# Antibody substitutions against a CENP-V/GFA domain-containing protein

Target, a CENP-V/GFA domain-containing protein from leotiomyceta: MEGTCLCGAVTVTINDSELFSRPRGHLCHCLNCRKTASSAFGSNLAIESEKVTIKGAENMNVYADYDTTSGKCVRRHFCKTCGNPIQSIAEAYPGKTILKMGIFEKVMTPEWESFVKDRHPWISGLEGAVQFKAESGGEKV

Starting antibody Fv: VH: EVQLLESGGGLVQPGGSLRLSCAASGLTFSKVTMTWVRQAPGKGLEWVSGIDSFLNLTYYADSVKGRFTISRDNSKNTLYLQMNSLRAEDTAVYYCAKENIDQGFFEYWGQGTLVTVSS VL: DIQMTQSPSSLSASVGDRVTITCRSSQGIKKPVAWYQQKPEKAPQSLIYAADKRPSGVPSRFSGSGSGTDFTLTISNLQPEDFATYYCQQIALYPFTFGGGTKVEIK

Predicted complex (target, then binder):
Amino acid sequence: MEGTCLCGAVTVTINDSELFSRPRGHLCHCLNCRKTASSAFGSNLAIESEKVTIKGAENMNVYADYDTTSGKCVRRHFCKTCGNPIQSIAEAYPGKTILKMGIFEKVMTPEWESFVKDRHPWISGLEGAVQFKAESGGEKV
Amino acid sequence: EVQLLESGGGLVQPGGSLRLSCAASGLTFSKVTMTWVRQAPGKGLEWVSGIDSFLNLTYYADSVKGRFTISRDNSKNTLYLQMNSLRAEDTAVYYCAKENIDQGFFEYWGQGTLVTVSS
Amino acid sequence: DIQMTQSPSSLSASVGDRVTITCRSSQGIKKPVAWYQQKPEKAPQSLIYAADKRPSGVPSRFSGSGSGTDFTLTISNLQPEDFATYYCQQIALYPFTFGGGTKVEIK
Repeated sequence: MEGTCLCGAVTVTINDSELFSRPRGHLCHCLNCRKTASSAFGSNLAIESEKVTIKGAENMNVYADYDTTSGKCVRRHFCKTCGNPIQSIAEAYPGKTILKMGIFEKVMTPEWESFVKDRHPWISGLEGAVQFKAESGGEKV
Repeated sequence: EVQLLESGGGLVQPGGSLRLSCAASGLTFSKVTMTWVRQAPGKGLEWVSGIDSFLNLTYYADSVKGRFTISRDNSKNTLYLQMNSLRAEDTAVYYCAKENIDQGFFEYWGQGTLVTVSS
Repeated sequence: DIQMTQSPSSLSASVGDRVTITCRSSQGIKKPVAWYQQKPEKAPQSLIYAADKRPSGVPSRFSGSGSGTDFTLTISNLQPEDFATYYCQQIALYPFTFGGGTKVEIK
């Protein structure tokens, strides 16, 4: 499956034949994910970096974000021409990249939502998705 | 113990080429982001180029774009800087450094190698 | 590119003094500012990361502060080994630019 930034300079390919066989990825309601997505929430897929090919990677810049809830750096990649968010990398997720799913026409049904304590009150929880109060894998609501 | 050792510096004429090497030990080289920083005699530090460990993305200062190429050989634990079309302004001590991505600073530095570009 | 304007370019001080060095970025960058110490003929050494944090082994007389555009390095109770040149650096966006340096000399 391929996704492109707005201007077409960056193309991301996900090389996984089972991508749509089950719910994959997650929604994040934290403020940084909302800012990154320029949206009411972020739409993410954490996936093994070896399954991802990026064409035009030289057209990305990286914002090193140290102002995170975990206190750990998140390296936020974006197209330096059109500004489209592409991926995030964090040392807490070795060997993985966190794709910003807004660049793809099709997005799998998310498995969970994180930081639901920060979800806008007019948004309902996604049916069937695990609801984490904050960090993925932490306290459920 | 982390050690970084630059080599390949020397005297070269304007328009010439040099390749700098940085031999790394005491770290998992394939997993670290590396950078080149230079310092002209009596001047301040100037960031030159960097290469990450995630996608091998490369970054350059405007002053060197199109003339310098950063690369790495993970099998030899070695960082390279290929310098072409050298100018007098490129005269500097060149340091390699390892970036601490999580904390945001250049954590380990080599001792530098001198490049002199002169007629 | 983000420019880092460092001041003063040099200062003279005595052992025991408190000195303050400032660094201003050309745009807001929140906190990813590092400070380095460089002695003559030596490679730089890190002093501060994330504007106000010390790496292990850095004496507590070195402190940093700031966010956004204005950052400071403070050396309290200046020691003989602190006479060196100091550089700030932003690590928010490539290229990761340095300030012009501040030479701290003995009075």

The site spans target strands carrying Asn61 to Ala64, Arg75, Phe78, Gln87 and Ile89, neighbouring loops carrying Tyr66, Asp67, Lys72 and Glu91, and helical Ser49. Numbering runs sequentially along each chain.

Every structure and effect here is computed, not measured. Each mutant is compared with the parent sequence, the best design so far.

## Mutant 1

Problem: Is predicted binding impaired by heavy-chain L57Y + light-chain I29W + light-chain Y94S?

Solution: Yes, impaired, and no reliable pose emerges. Heavy-chain Leu57 (CDR-H2) originally rests on target Ala57, while light-chain Ile29 (CDR-L1) has no steady contact. Light-chain Tyr94 (CDR-L3) packs on target Val62 and hydrogen-bonds to Asn61 and Arg75, so shrinking it is a plausible but unisolated cause.

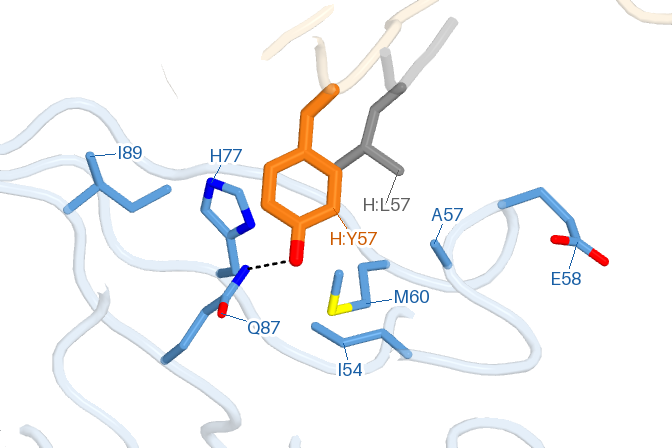
Heavy-chain L57Y near target Ala57 and Met60, with the old side chain gray, the new one orange and target residues blue. Here and below, any dashes link polar atoms that lie close in one sampled model; the description keeps to bonds found in a majority of the models.

## Mutant 2

Problem: Say whether heavy-chain F54Y + light-chain L93R raises predicted binding.

Solution: It doesn't; it lowers it. In the parent sequence, heavy-chain Phe54 (CDR-H2) lies against target Ile89, and light-chain Leu93 (CDR-L3) against target Phe78. Charged arginine may suit that greasy patch poorly, but the pose is too uncertain to assign blame.

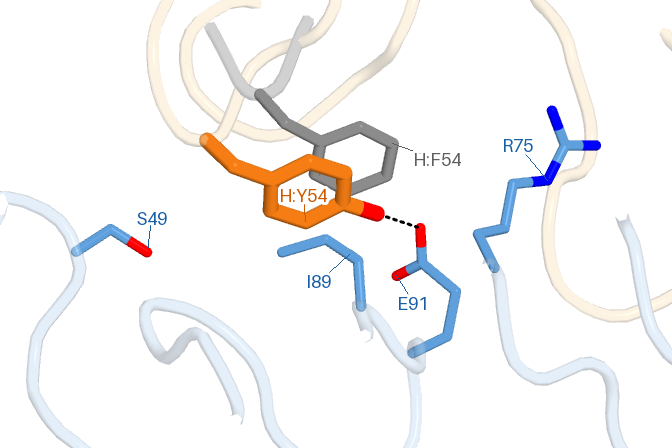
Heavy-chain F54Y near target Ser49 and Ile89.

## Mutant 3

Problem: Does heavy-chain D102I + light-chain K30Y weaken modelled binding?

Solution: Yes, it does, leaving no dependable pose. Replacing heavy-chain Asp102 (CDR-H3) removes a like charge beside target Glu91, but replacing light-chain Lys30 (CDR-L1) sacrifices a salt bridge with target Asp67. That loss may outweigh any relief.

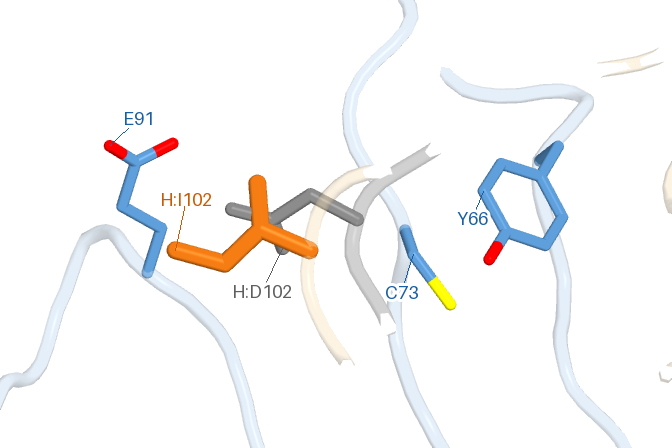
Heavy-chain D102I near target Cys73 and Glu91.

## Mutant 4

Problem: Could heavy-chain Y59F + heavy-chain I101E + light-chain I91N cost the binder some of its predicted grip?

Solution: No, the grip stays about as before, and the parent sequence stands. Heavy-chain position 59 (CDR-H2) goes from grazing target Val62 to packing on it. Heavy-chain position 101 (CDR-H3) trades packing on target Arg75 and a backbone hydrogen bond to Tyr66 for a backbone bond to Arg75. Target Tyr66 gains hydrogen bonds from light-chain Asn91 (CDR-L3) and heavy-chain Gln103, so gains and losses may cancel.

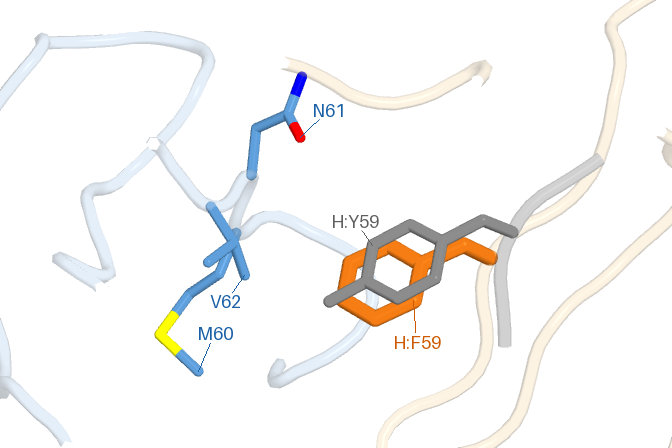
Heavy-chain Y59F near target Met60, Asn61 and Val62.

## Mutant 5

Problem: Does heavy-chain L55Q improve predicted binding, or is it a liability?

Solution: It improves binding greatly, and this mutant becomes the parent sequence. Heavy-chain Leu55 (CDR-H2) only brushes target Ile54, Met60 and Gln87, whereas glutamine hydrogen-bonds to Gln87. Its amide probably supplies a polar partner that leucine cannot. Heavy-chain Asp102 also gains a salt bridge with target Lys72.

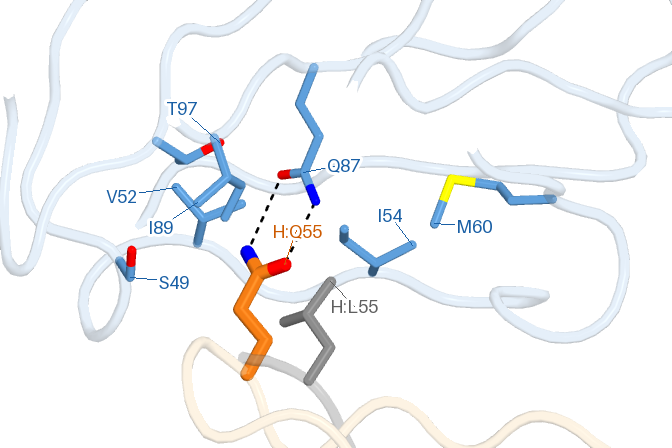
Heavy-chain L55Q near target Ile54, Met60 and Gln87.

## Mutant 6

Problem: Comment on whether heavy-chain Y59D + Q103A favours or disfavours modelled binding.

Solution: It strongly disfavours binding. Heavy-chain Tyr59 now packs on target Val62, but aspartate merely grazes target Lys80, and the salt bridge to Lys72 disappears. Heavy-chain position 103 (CDR-H3) only skims target Tyr66 either way, making the lost ring the likelier cause.

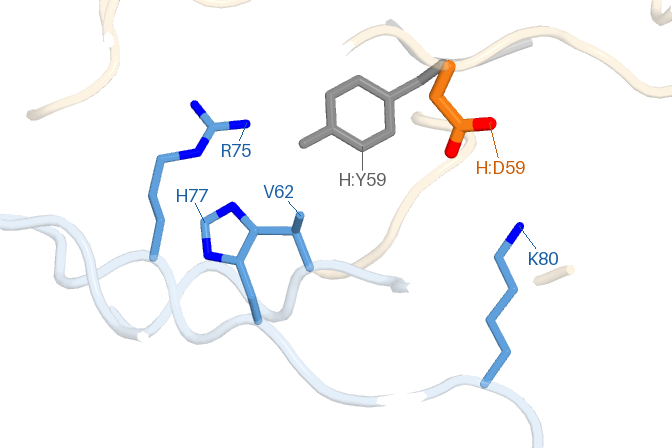
Heavy-chain Y59D near target Val62 and Lys80.

## Mutant 7

Problem: Is predicted binding impaired by light-chain P32L + L93Y?

Solution: Yes, severely. Replacing light-chain Pro32 (CDR-L1) keeps its packing on target Tyr66 and adds Tyr63. Light-chain Leu93 fits against target Asn61, Tyr63 and Phe78, while tyrosine misses Asn61. The larger side chains may fit awkwardly, though these small contact changes hardly explain the drop.

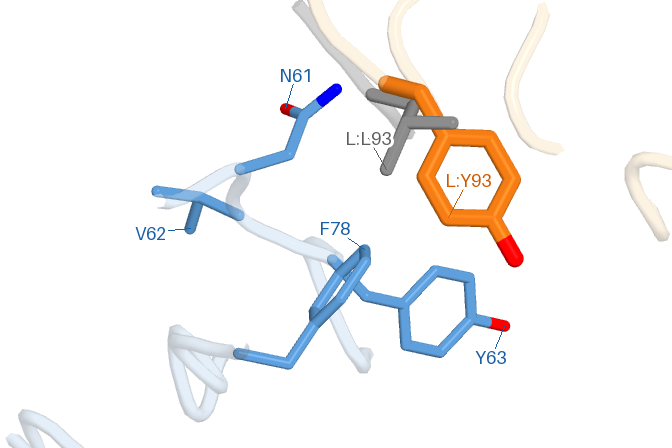
Light-chain L93Y near target Asn61, Tyr63 and Phe78.

## Mutant 8

Problem: Say whether light-chain A92F raises predicted binding.

Solution: It doesn't; it lowers it. Light-chain position 92 (CDR-L3) keeps its backbone-to-backbone hydrogen bond with target Ala64 and adds packing on Tyr63. However, heavy-chain Asp102 loses its salt bridge with target Lys72, suggesting that accommodating the ring shifts the antibody.

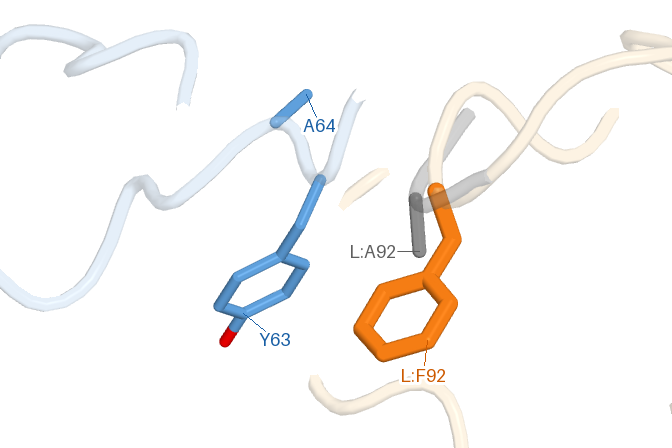
Light-chain A92F near target Tyr63 and Ala64.

## Mutant 9

Problem: Does heavy-chain Q103Y + light-chain A92F + light-chain L93S weaken modelled binding?

Solution: Yes, it does, sharply. Heavy-chain Tyr103 reaches target Lys72 and light-chain Phe92 again meets target Tyr63, but light-chain Ser93 gives up leucine's packing on target Asn61, Tyr63 and Phe78. Hydrogen bonds to target Tyr66 and Arg75 also vanish. Serine's small size probably compounds the cost of A92F.

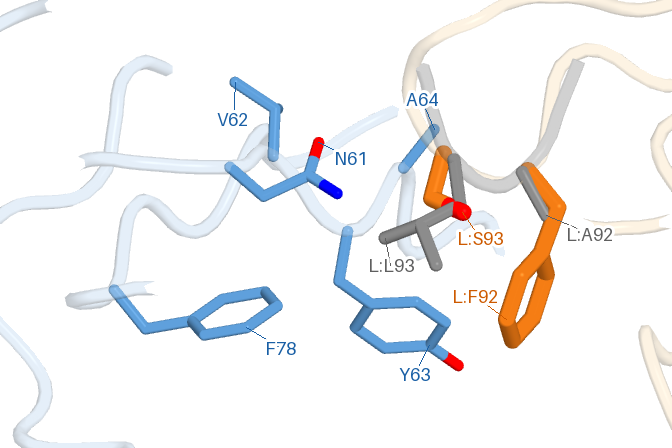
Light-chain L93S + A92F near target Tyr63, Ala64 and Phe78.

## Mutant 10

Problem: Could heavy-chain Y59G + light-chain P32V + light-chain L93I cost the binder some of its predicted grip?

Solution: Yes, the grip loosens greatly. Light-chain Val32 still meets target Tyr66, but heavy-chain Gly59 abandons target Val62 and light-chain Ile93 misses target Tyr63. The salt bridge to target Lys72 also goes. Lost packing is a reasonable explanation, though no substitution is isolated.

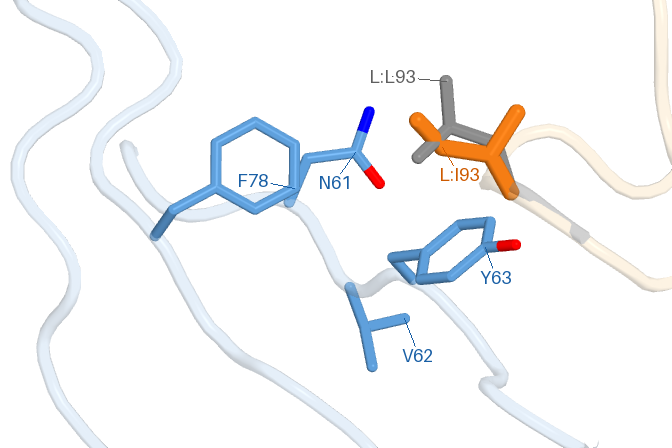
Light-chain L93I near target Asn61, Tyr63 and Phe78.

## Mutant 11

Problem: Does heavy-chain Q55L + I101W + Q103K improve predicted binding, or is it a liability?

Solution: It's a liability. Heavy-chain Trp101 extends isoleucine's packing on target Arg75 to Cys73 and Ile89, while heavy-chain Lys103 remains marginal. Heavy-chain Leu55 touches target Ser49 but forfeits the Gln87 hydrogen bond, and polar links to target Lys72 and Arg75 break. Undoing L55Q could mask any benefit from tryptophan.

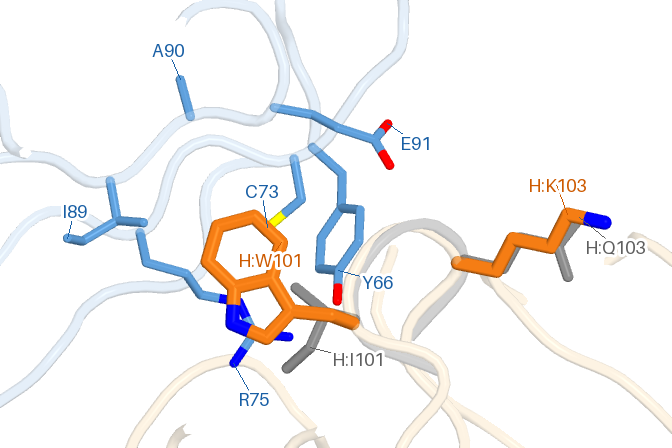
Heavy-chain I101W + Q103K near target Tyr66, Arg75 and Ile89.

## Mutant 12

Problem: Comment on whether heavy-chain Q55L + heavy-chain L57I + light-chain A92G favours or disfavours modelled binding.

Solution: It strongly disfavours binding. Heavy-chain position 57 remains peripheral, and light-chain Gly92 keeps the backbone bond to target Ala64. Heavy-chain Leu55 packs on target Ser49 and Ile54, but the Gln87 hydrogen bond and Lys72 salt bridge are lost. Nonpolar contact again seems a poor replacement for the amide.

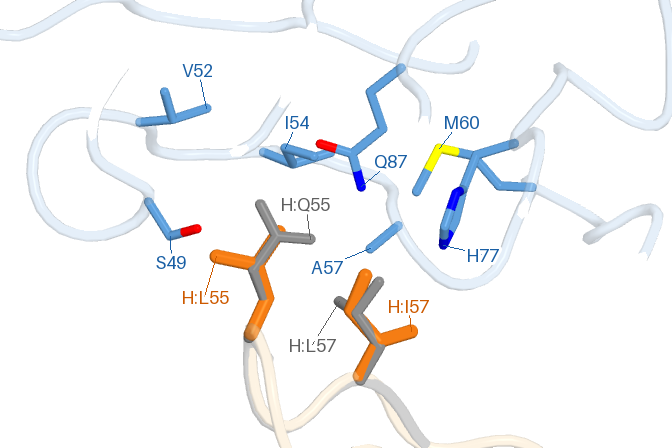
Heavy-chain Q55L + L57I near target Ser49, Ile54 and Gln87.

## Mutant 13

Problem: Is predicted binding impaired by heavy-chain E99D + I101W?

Solution: Not at all; it's enhanced, and this becomes the parent sequence. Heavy-chain Glu99 (CDR-H3) by now only brushes target Arg75, and aspartate makes no steady contact. Heavy-chain Trp101 keeps the backbone bond to target Tyr66 and spreads across Cys73, Arg75 and Ala90, while heavy-chain Asp102 gains a hydrogen bond to the target Cys73 backbone. The broad indole probably helps, though E99D may contribute.

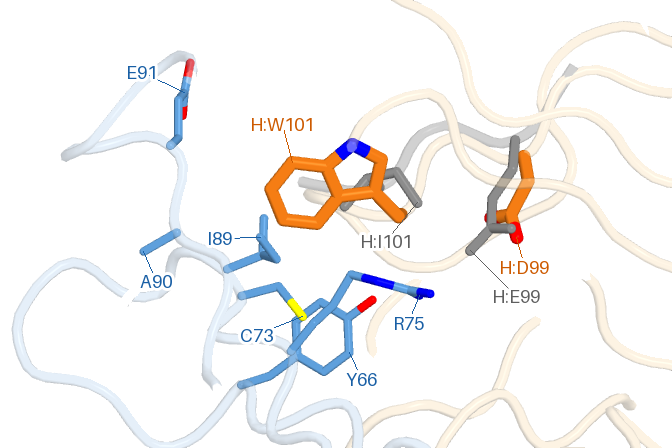
Heavy-chain I101W + E99D near target Cys73, Arg75 and Ala90.

## Mutant 14

Problem: Say whether heavy-chain T33W + heavy-chain F54Y + light-chain P32G raises predicted binding.

Solution: It does, and all three enter the parent sequence. Heavy-chain Thr33 (CDR-H1) has no steady contact, whereas tryptophan covers target Arg75 and Ile89. Heavy-chain Tyr54 leaves target Arg75, keeps Ile89 and reaches Ser49, Gly95 and Lys96, hydrogen-bonding to Ser49 and the Gly95 backbone. Light-chain Gly32 largely releases target Tyr66.

Heavy-chain Asp99 now forms a salt bridge with target Arg75, and heavy-chain Trp101 shifts from target Tyr66 and Cys73 toward Arg75 and Ile89. The new aromatic contacts plausibly drive the gain, but credit cannot be divided. Tyrosine's fit here points suspicion at L93R in mutant 2, although the background differs.

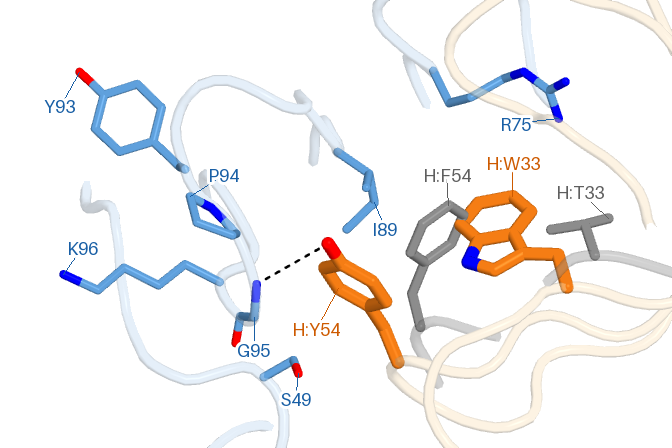
Heavy-chain F54Y + T33W near target Ser49, Arg75, Ile89 and Gly95.

## Mutant 15

Problem: Does heavy-chain Y59N + light-chain K31G + light-chain L93F weaken modelled binding?

Solution: Yes, it does, considerably. Heavy-chain Asn59 loses target Val62, light-chain Phe93 loses target Asn61, and light-chain position 31 (CDR-L1) stays marginal. Heavy-chain Tyr54 also loses its hydrogen bonds to target Ser49 and Gly95, suggesting that the disturbance spreads across the interface.

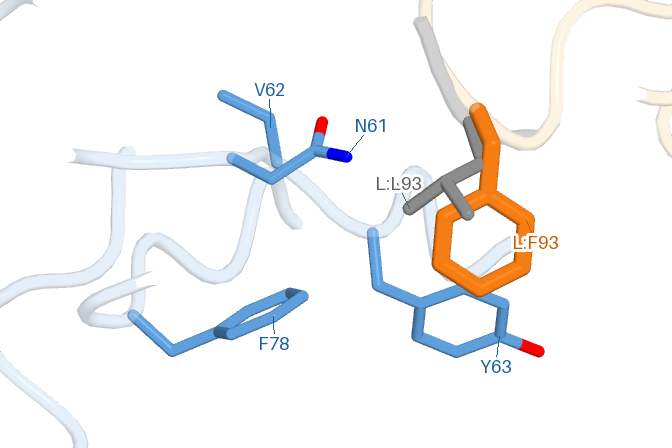
Light-chain L93F near target Asn61, Tyr63 and Phe78.

## Mutant 16

Problem: Could heavy-chain Q55L + W101I cost the binder some of its predicted grip?

Solution: Yes, the grip loosens greatly. Heavy-chain Leu55 packs on target Ser49, Val52 and Thr97 but cannot hydrogen-bond to Gln87. Heavy-chain Ile101 still touches target Arg75 and Glu91, yet loses Ile89, Ala90 and the backbone bond to Arg75. Both reversions probably matter, despite a new hydrogen bond from heavy-chain Tyr59 to target His77.

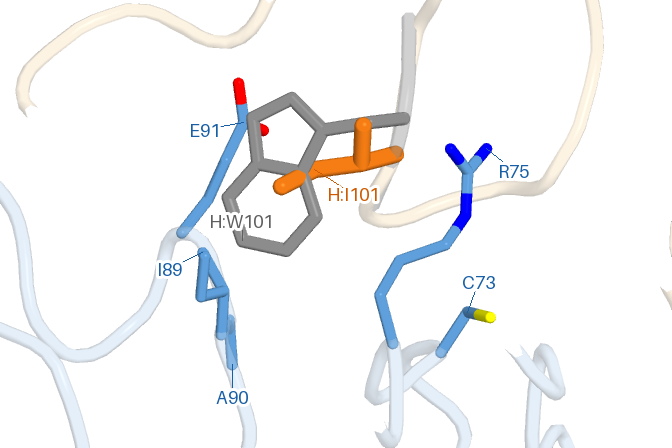
Heavy-chain W101I near target Arg75, Ile89 and Ala90.

## Mutant 17

Problem: Does light-chain A92I improve predicted binding, or is it a liability?

Solution: Neither; it's about neutral, so the parent sequence stands. Isoleucine keeps the backbone bond to target Ala64 and adds packing on Tyr63 and Tyr66, while light-chain Leu93 loses target Asn61. These changes may offset each other.

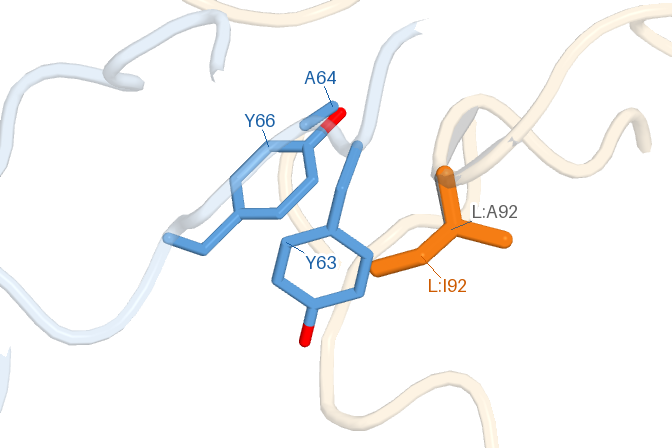
Light-chain A92I near target Tyr63, Ala64 and Tyr66.

## The best design

Mutant 14 is best overall, with a confidently modelled interface and far better predicted binding than the start. It carries heavy-chain T33W + F54Y + L55Q + E99D + I101W and light-chain P32G.

Final sequence: VH: EVQLLESGGGLVQPGGSLRLSCAASGLTFSKVWMTWVRQAPGKGLEWVSGIDSYQNLTYYADSVKGRFTISRDNSKNTLYLQMNSLRAEDTAVYYCAKDNWDQGFFEYWGQGTLVTVSS VL: DIQMTQSPSSLSASVGDRVTITCRSSQGIKKGVAWYQQKPEKAPQSLIYAADKRPSGVPSRFSGSGSGTDFTLTISNLQPEDFATYYCQQIALYPFTFGGGTKVEIK

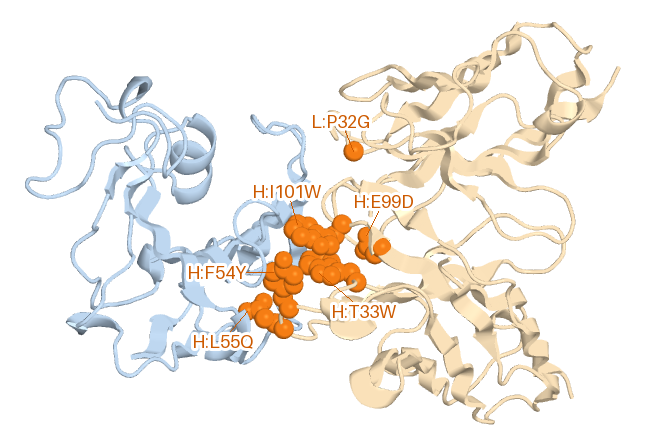
The whole final complex, with the target pale blue, the binder pale orange and side chains that differ from the start as orange spheres.

## What this target wants

The predictions favour an amide at heavy-chain position 55, facing target Gln87; this is the only gain traced to a single substitution. Around target Arg75 and Ile89, they favour broad aromatics at heavy-chain positions 33, 54 and 101, with tyrosine at 54 also reaching the Gly95 backbone. Charges pair heavy-chain Asp99 with target Arg75, heavy-chain Asp102 with target Lys72, and light-chain Lys30 with target Asp67.

Along the target strand from Asn61 to Ala64, they favour keeping a ring at heavy-chain position 59, light-chain Leu93 and Tyr94, and the backbone bond at light-chain position 92, where alanine or isoleucine serves.

The predictions argue against leucine at heavy-chain position 55 and phenylalanine at light-chain position 92. Small residues at heavy-chain position 59 and replacements for light-chain Leu93 also look best avoided, though both are tested only in combinations. Extra packing alone does not reliably improve predicted binding, especially when an existing hydrogen bond or salt bridge is lost.